Scientist: The binder covers a patch made of the target's N-terminal loop, a short helix and neighboring strands and loops. The target is a putative restriction endonuclease domain-containing protein from Cyanophyceae: MIANPETLYLTPDEYLSCEEKSDIKHEYRQGEVYAVAGASNNHVLIAVNVITLLRNHLRGKGCRVYASDTKVKIESVNTYYYPDIAISCDERDRNLTQYICHPCLIIEVLSDSTEAFDRGDKFADYRRLESLKEYVLISQNTKRVDTFSKNEQEQWLLQSYQESEQLTLNTLEFSCLVSDIYEDITEPNE

The starting minibinder has 63 residues: MLFKRSVPGAFRAYDEKVDEIIEERGLTTPEEVRALAKELFEKSTDPMEKMFLQLVQKFYKNQ

The predicted pose of the binder on its target:
């Protein structure tokens, strides 16, 4: 094949420059950008509950809790994502201004339009981060949390937690009631 | 029929330029607009315009 590629390629520097000026967020994969939809109020409230719990737990322990405007760079696949929440305890991330590279834990609040991607290709990309030990998916449709935790054999183990159960995030030595994550959430019409 | 994009405020001036060229050249198909987006992308030195033009091409990729 001698034909030129048909894709329009943006460099990472072009992407980062534009993203600072953009009205909306875009994720970046291998030269291409993808618009990020705005979050519902319940999405935001769930994230606030989780950030609050984690920030209080991590106070004074050398870890930072990053909210949804911080990008995670995955260099091995030339990709930048905006997780809803990311935790980094790595000193190398402290001096970065536009993204972090070494989160140990990522949390996504699921929407109907993003769930398949968050469970599939996005998670596969995140698993390329050697620092990542846990990946957490919080459902909005039911009060359920799924965690994927990396063991010493490099396997990712799924655990599911229902509303009445206690969530454990071993990477952070953190526990909370699942019901606390959903505090003050507006119930959809049944 | 050629569907029109809905664009954020930061892209409106670029979108208006694209619409003017579409009208001037009489473009009527998604394929023609994708080709225009590629042409303008390759000529541009403005990263914001380039990002917009990539999004235009994606909008028309599926019809």
């Amino acid at each position: 094949m001698i034909a030129n590629p048909e894709t329009l390629y943006l460099t990472p520097d072009e992407y980062l420059s534009c993203e600072e000026k953009s009205d909306i967020k875009h994720e970046y994969r291998q030269g291409e950008v993808y618009a990020v939809a705005g979050a519902s109020n319940n999405h935001v409230l769930i994230a606030v509950n989780v950030i609050t719990l984690l920030r209080n737990h991590l106070r004074g322990k050398g870890c930072r809790v990053y909210a949804s405007d911080t990008k995670v760079k995955i260099e091995s696949v030339n990709t930048y994502y905006y997780p809803d929440i990311a935790i980094s305890c790595d000193e190398r991330d402290r001096n970065l201004t536009q993204y972090i590279c070494h989160p140990c834990l990522i949390i996504e609040v699921l929407s109907d339009s993003t769930e398949a991607f968050d469970r599939g290709d996005k998670f596969a990309d995140y698993r390329r981060l050697e620092s990542l030990k846990e990946y957490v998916l919080i459902s909005q449709n039911t009060k359920r949390v799924d965690t994927f935790s990396k063991n010493e054999q490099e396997q990712w183990l799924l655990q599911s937690y229902q509303e009445s159960e206690q969530l454990t995030l071993n990477t952070l030595e953190f526990s909370c009631l699942v019901s606390d994550i959903y505090e003050d959430i507006t119930e959809p019409n049944e | 029929m050629l569907f029109k994009r809905s664009v954020p405020g930061a892209f409106r001036a670029y979108d208006e330029k694209v619409d003017e060229i579409i009208e001037e050249r009489g473009l009527t198909t998604p394929e023609e607009v994708r080709a225009l987006a590629k042409e303008l992308f390759e000529k541009s030195t403005d990263p914001m315009e380039k990002m917009f033009l990539q999004l235009v091409q994606k909008f028309y990729k599926n019809q």

How do they meet?

Colleague: Mostly through the binder's third helix, which lies across target L8, L10, E14, C18 and V33. The structures and outcomes here are all computed, and no affinity is measured. Each design is compared with the parent, the best one so far.

Scientist: The first design combines A10→M, Q54→N and Q57→N. Binder A10 hydrogen-bonds through backbone to target D23. Q54 bonds to the backbone of target L8, G31 and V33 and contacts L8 and E32, while Q57 rests on L8. What happens?

Colleague: The trio is expected to enhance affinity and becomes the parent. M10 lies against target S22, N54 keeps all three hydrogen bonds, and N57 adds one to the E6 backbone. Binder K58 trades its salt bridge with target E32 for a bond to the V33 backbone. Shorter amides may fit this exposed backbone better, but no single swap can take the credit.

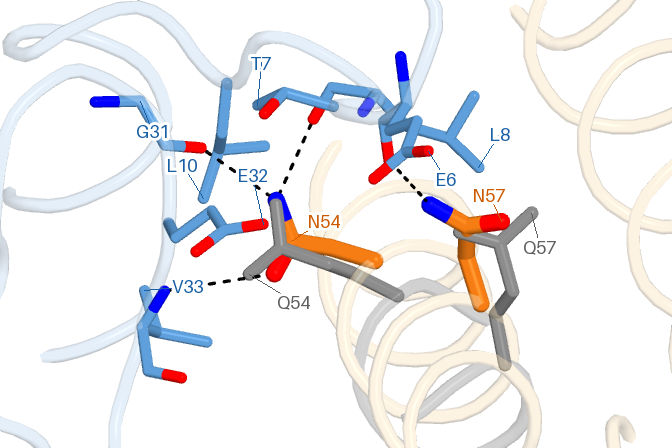
Q54→N and Q57→N near target E6, L8, G31 and V33, with old side chains gray, new ones orange and target residues blue. In every panel, a dashed line is a polar contact in that particular model; only those that persist from model to model count as bonds in the text.

Scientist: Besides that bond, K58 leans on target Y34. What about K58→F?

Colleague: Predicted affinity is essentially unchanged, so the parent stays. F58 keeps the Y34 contact without the hydrogen bond, and binder L55 now reaches target H26. The extra packing may offset the lost bond.

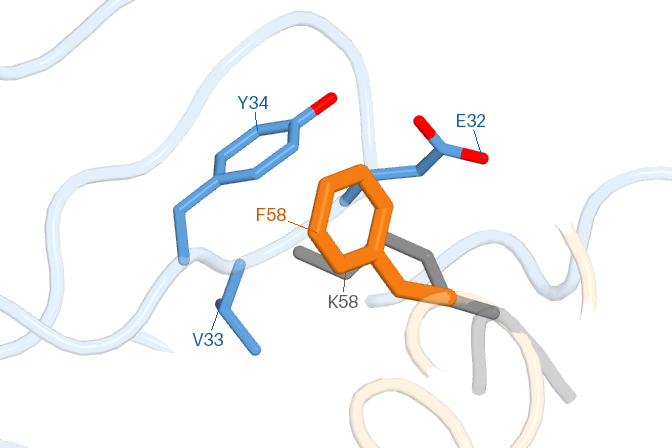
K58→F beside target E32, V33 and Y34.

Scientist: Take A37→S, P47→K, M51→E and L55→M together. A37 grazes target L8, P47 meets E14, M51 nestles among L10, C18, H26 and V33, and L55 touches V33.

Colleague: That set is expected to reduce affinity sharply, and no reliable bound arrangement emerges. I suspect M51→E, which puts a charge into a largely nonpolar pocket, though the swaps can't be separated.

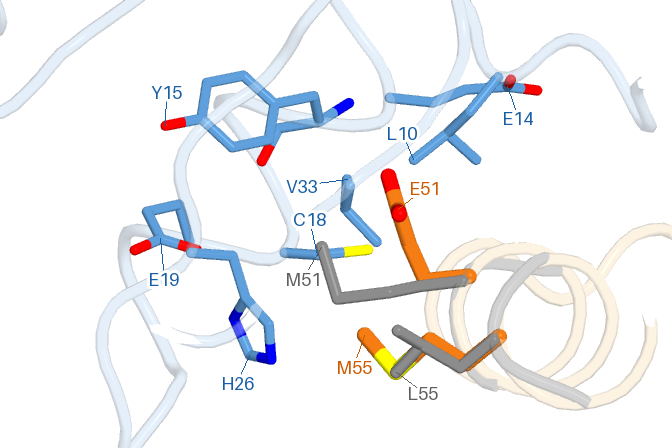
M51→E and L55→M overlaid on the parent's pose, near target L10, C18, H26 and V33.

Scientist: And A37→E alone, at that marginal contact with target L8?

Colleague: A large drop in affinity is predicted, with the binder's placement uncertain. There may be little room beside the leucine, and a carboxylate would suit it poorly.

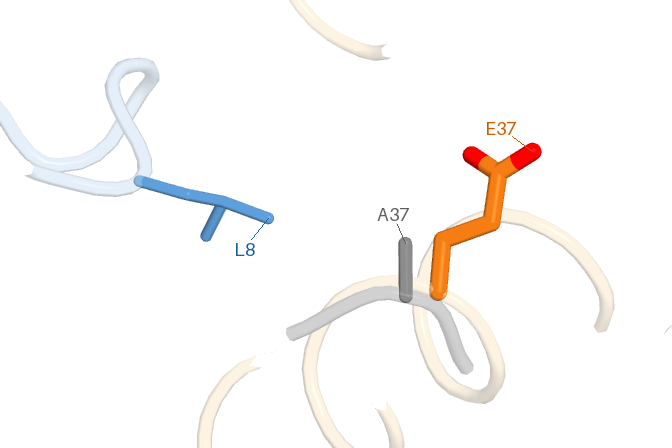
A37→E overlaid on the parent's pose, beside target L8.

Scientist: Binder K50 lies against target E14 and forms a salt bridge with it. How does K50→M fare?

Colleague: It is expected to reduce affinity greatly, leaving no trustworthy model of the complex. Methionine offers similar length without the charge, so the ion pair is probably what matters.

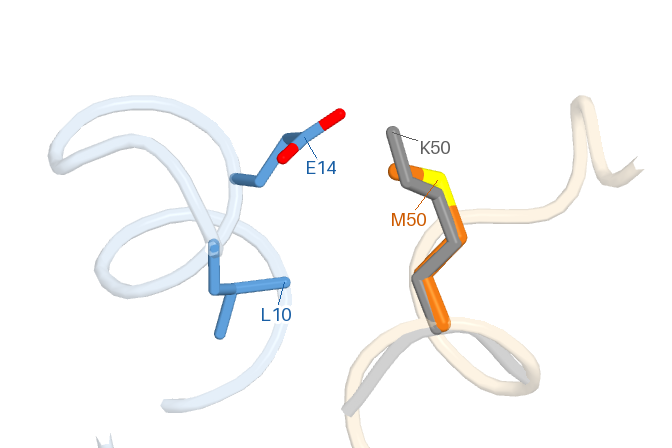
K50→M overlaid on the parent's pose, near target L10 and E14.

Scientist: P47 also sits against target E14. What does P47→Y do?

Colleague: Expected affinity falls steeply, and the binder finds no convincing position. Tyrosine may crowd the target's helix, and proline may also help start the binder's third helix.

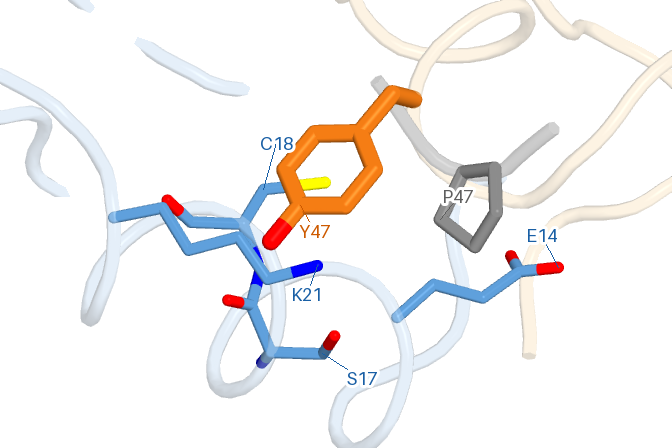
P47→Y overlaid on the parent's pose, near target E14, S17, C18 and K21.

Scientist: Consider M10→S, K50→E, N57→S and K61→I. M10 touches target S22, K50 pairs with E14, N57 meets L8 and the E6 backbone, and K61 contacts and forms a salt bridge with E6.

Colleague: Together they are expected to reduce affinity severely, with no dependable pose. Both lysines lose their charge pairing, and E50 would face another glutamate. That repulsion fits the K50→M result, but any of the four could contribute.

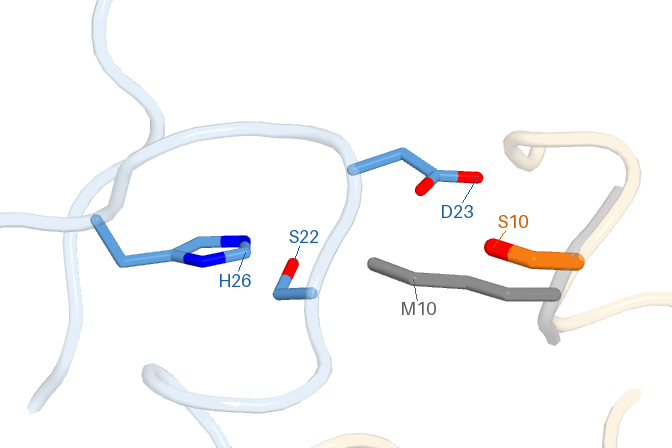
M10→S overlaid on the parent's pose, near target S22, D23 and H26.

Scientist: What about just N57→D, where the amide bonds to the target's E6 backbone and rests on L8?

Colleague: The predicted loss of affinity is large, and the docking becomes uncertain. Aspartate has nearly the same shape, but its side chain cannot donate a hydrogen bond and brings negative charge near E6. Either could explain it.

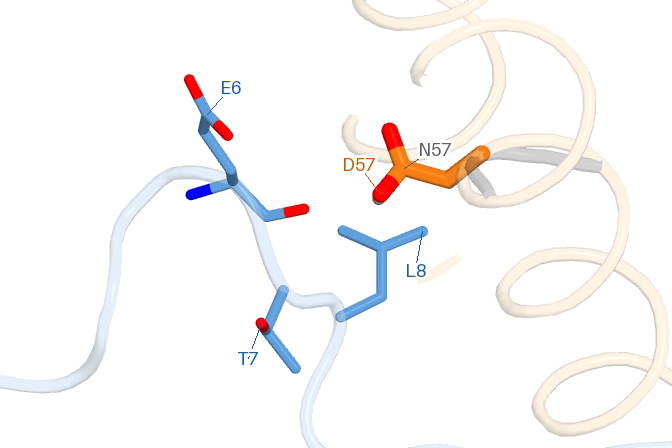
N57→D overlaid on the parent's pose, near target E6, T7 and L8.

Scientist: Suppose L55→M comes by itself, replacing the leucine that touches target V33.

Colleague: This swap is expected to enhance affinity, giving a new parent. M55 reaches target H26 as well as V33, perhaps because an unbranched chain adapts better there. So it probably wasn't what hurt the earlier set containing it.

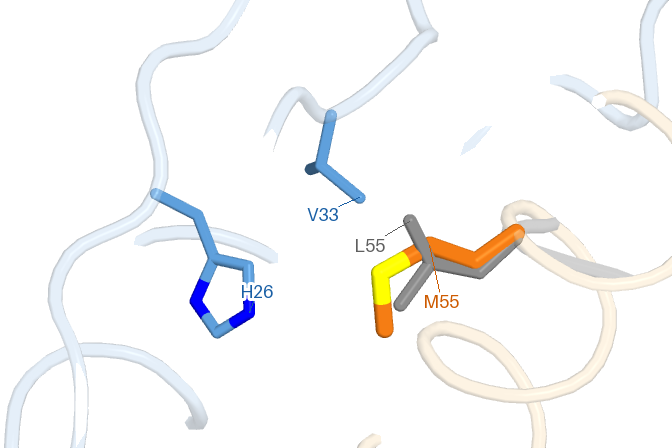
L55→M beside target H26 and V33.

Scientist: Now M10→I, F11→L, R34→N and M55→P. In this parent, M10 contacts target S22 and D23, F11 brushes H26, R34 bonds to the E6 backbone, and M55 spans H26 and V33.

Colleague: They are expected to reduce affinity drastically, and no clear binding mode remains. Proline within the third helix likely distorts it, although the other swaps may share the blame.

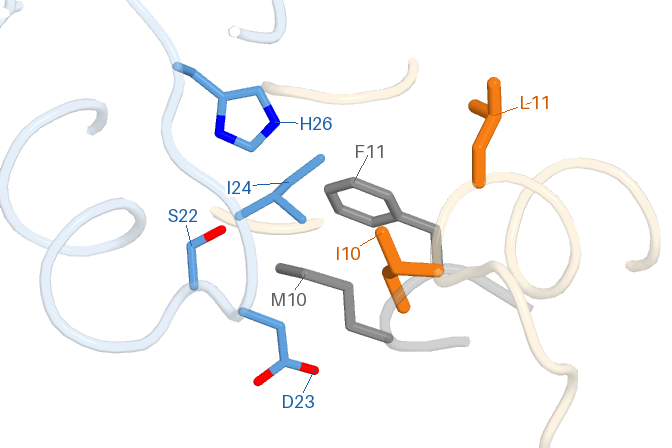
M10→I and F11→L overlaid on the parent's pose, near target S22, D23, I24 and H26.

Scientist: How about M55→Q, at the same contact with target H26 and V33?

Colleague: Affinity is expected to stay about level, and the parent keeps methionine. Q55 touches V33 but not H26. A long, flexible side chain may therefore matter more than the H26 contact itself.

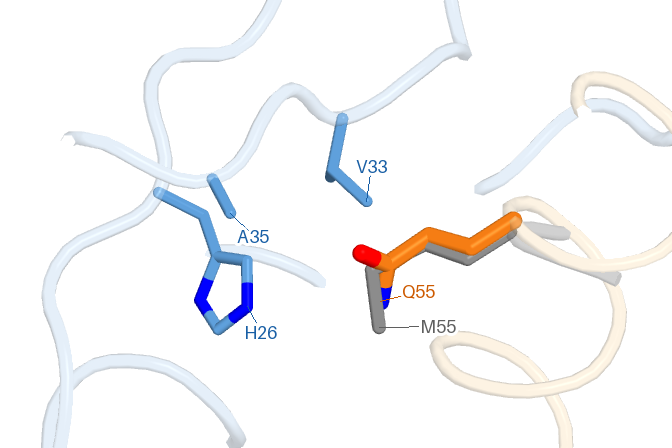
M55→Q near target H26, V33 and A35.

Scientist: K58 still bonds to the target's V33 backbone and leans on Y34. What of K58→R?

Colleague: Arginine is expected to enhance affinity and is carried forward. It keeps both contacts and adds a salt bridge with target E32. Its broad guanidinium group can plausibly serve two partners at once.

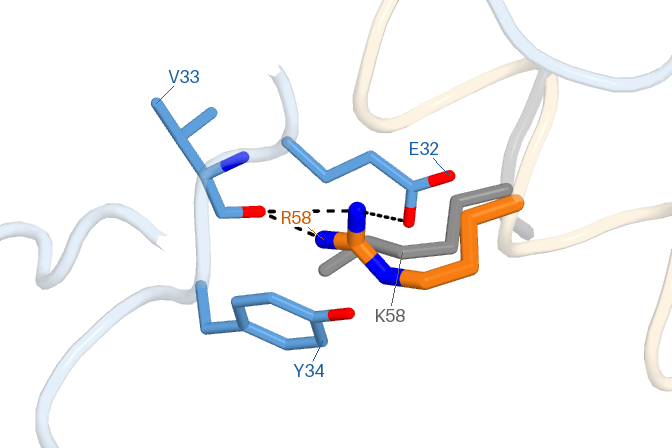
K58→R beside target E32, V33 and Y34.

Scientist: Then P8→L, M10→W and N54→I? P8 rests on target I24, and M10 on S22 and D23. N54 touches V33 and bonds to the backbone of L8, G31 and V33.

Colleague: The combination is expected to reduce affinity. Binder L8 only skims target I24, W10 keeps just S22, and M51 loses a contact with Y15. I54 lies against target L8, L10 and E32 but cannot make the amide's hydrogen bonds. Leaving those backbone groups unpaired is a likely cost, though that swap isn't isolated.

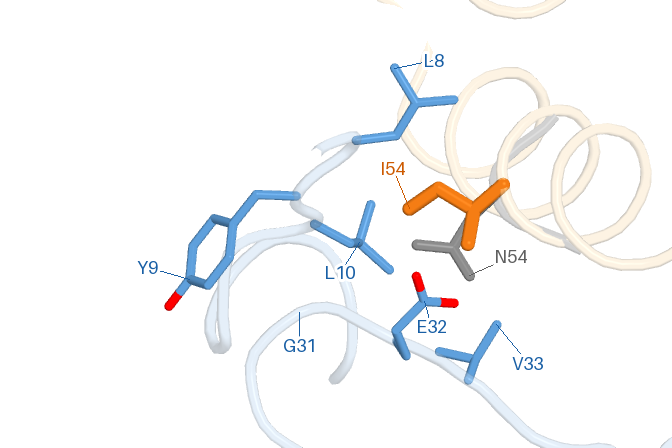
N54→I near target L8, L10, G31, E32 and V33.

Scientist: Binder M1 has no lasting contact with the target. What follows from M1→G?

Colleague: It is expected to reduce affinity by a wide margin. G1 makes no steady contact either. Elsewhere, binder N54 gains target L10, while P47 loses E14, M51 loses L10 and M55 loses H26. Nothing local explains those shifts.

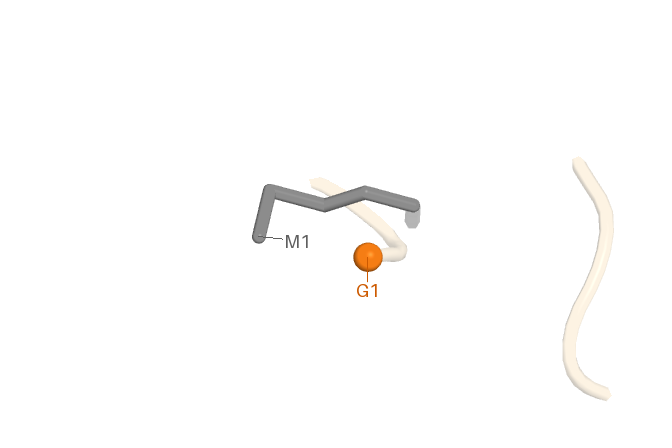
M1→G, with no target residue close enough to draw.

Scientist: Take F11→L, R34→I, P47→L and L53→I. F11 now contacts target H26, R34 bonds to the E6 backbone, P47 meets E14, and L53 grazes L8.

Colleague: A major loss of affinity is predicted, without a credible bound structure. Isoleucine cannot replace arginine's hydrogen bond, and losing P47 echoes the tyrosine result, but the cause remains unresolved.

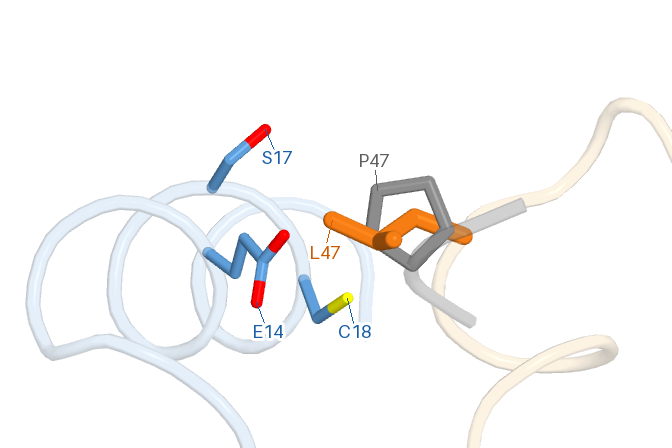
P47→L overlaid on the parent's pose, near target E14, S17 and C18.

Scientist: And R12→A, E20→R, K38→R and K61→R? K38 touches target L8, while the other three have no persistent target contact in this parent.

Colleague: These are expected to enhance affinity, and all four are kept. R38 retains L8 and bonds to the backbone of target P5 and T7. R61 contacts E6, bonds to its backbone and forms a salt bridge with E32, which R58 gives up. A12 and R20 stay clear of the target. The added bonds to the N-terminal loop probably help, though the credit belongs to the set.

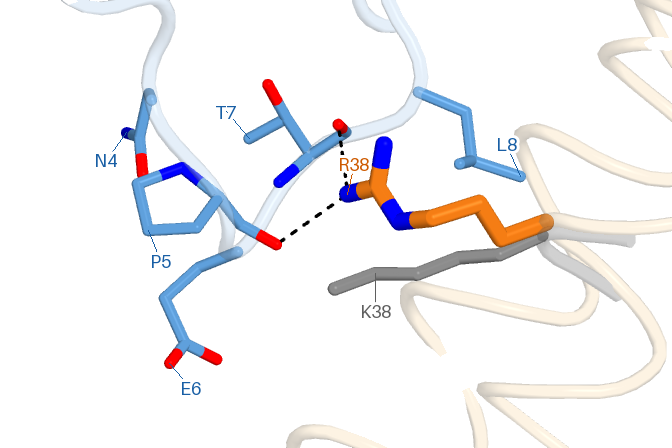
K38→R beside target P5, E6, T7 and L8.

Scientist: Which design comes out best overall?

Colleague: That one, with a confidently modelled interface and predicted affinity far above the start. It carries A10→M, R12→A, E20→R, K38→R, Q54→N, L55→M, Q57→N, K58→R and K61→R: MLFKRSVPGMFAAYDEKVDRIIEERGLTTPEEVRALARELFEKSTDPMEKMFLNMVNRFYRNQ

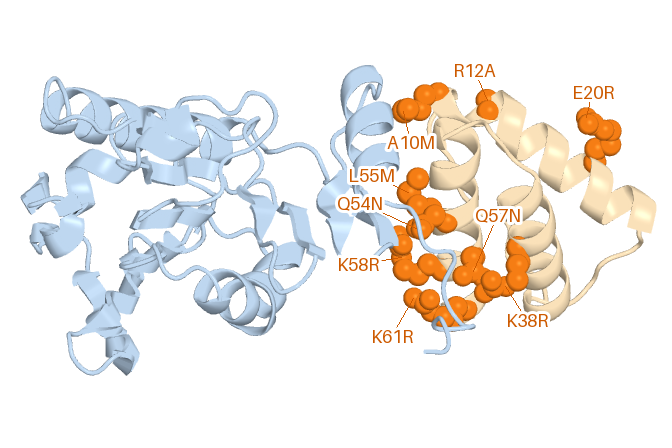
The final complex, with the target pale blue, the binder pale orange and side chains that differ from the start as orange spheres.

Scientist: So what does this target want from a binder?

Colleague: The predictions favor a nonpolar center, with binder F41, M48 and M51 covering target L8, L10, Y15, C18 and V33, and a flexible methionine or glutamine at binder position 55. Beside it, they favor the short amides N54 and N57, which bond to exposed target backbone.

Around the edge, they favor positive side chains: binder K50 for target E14, and arginines at 34, 38, 58 and 61 for E6, E32 and nearby backbone. Binder P47 is best kept, as is M1, for unclear reasons. They disfavor acids at binder 37 and 57 and an uncharged residue at 50. On weaker evidence from combined swaps, they also argue against a charge at 51, a nonpolar residue at 54 and proline in the middle of the third helix.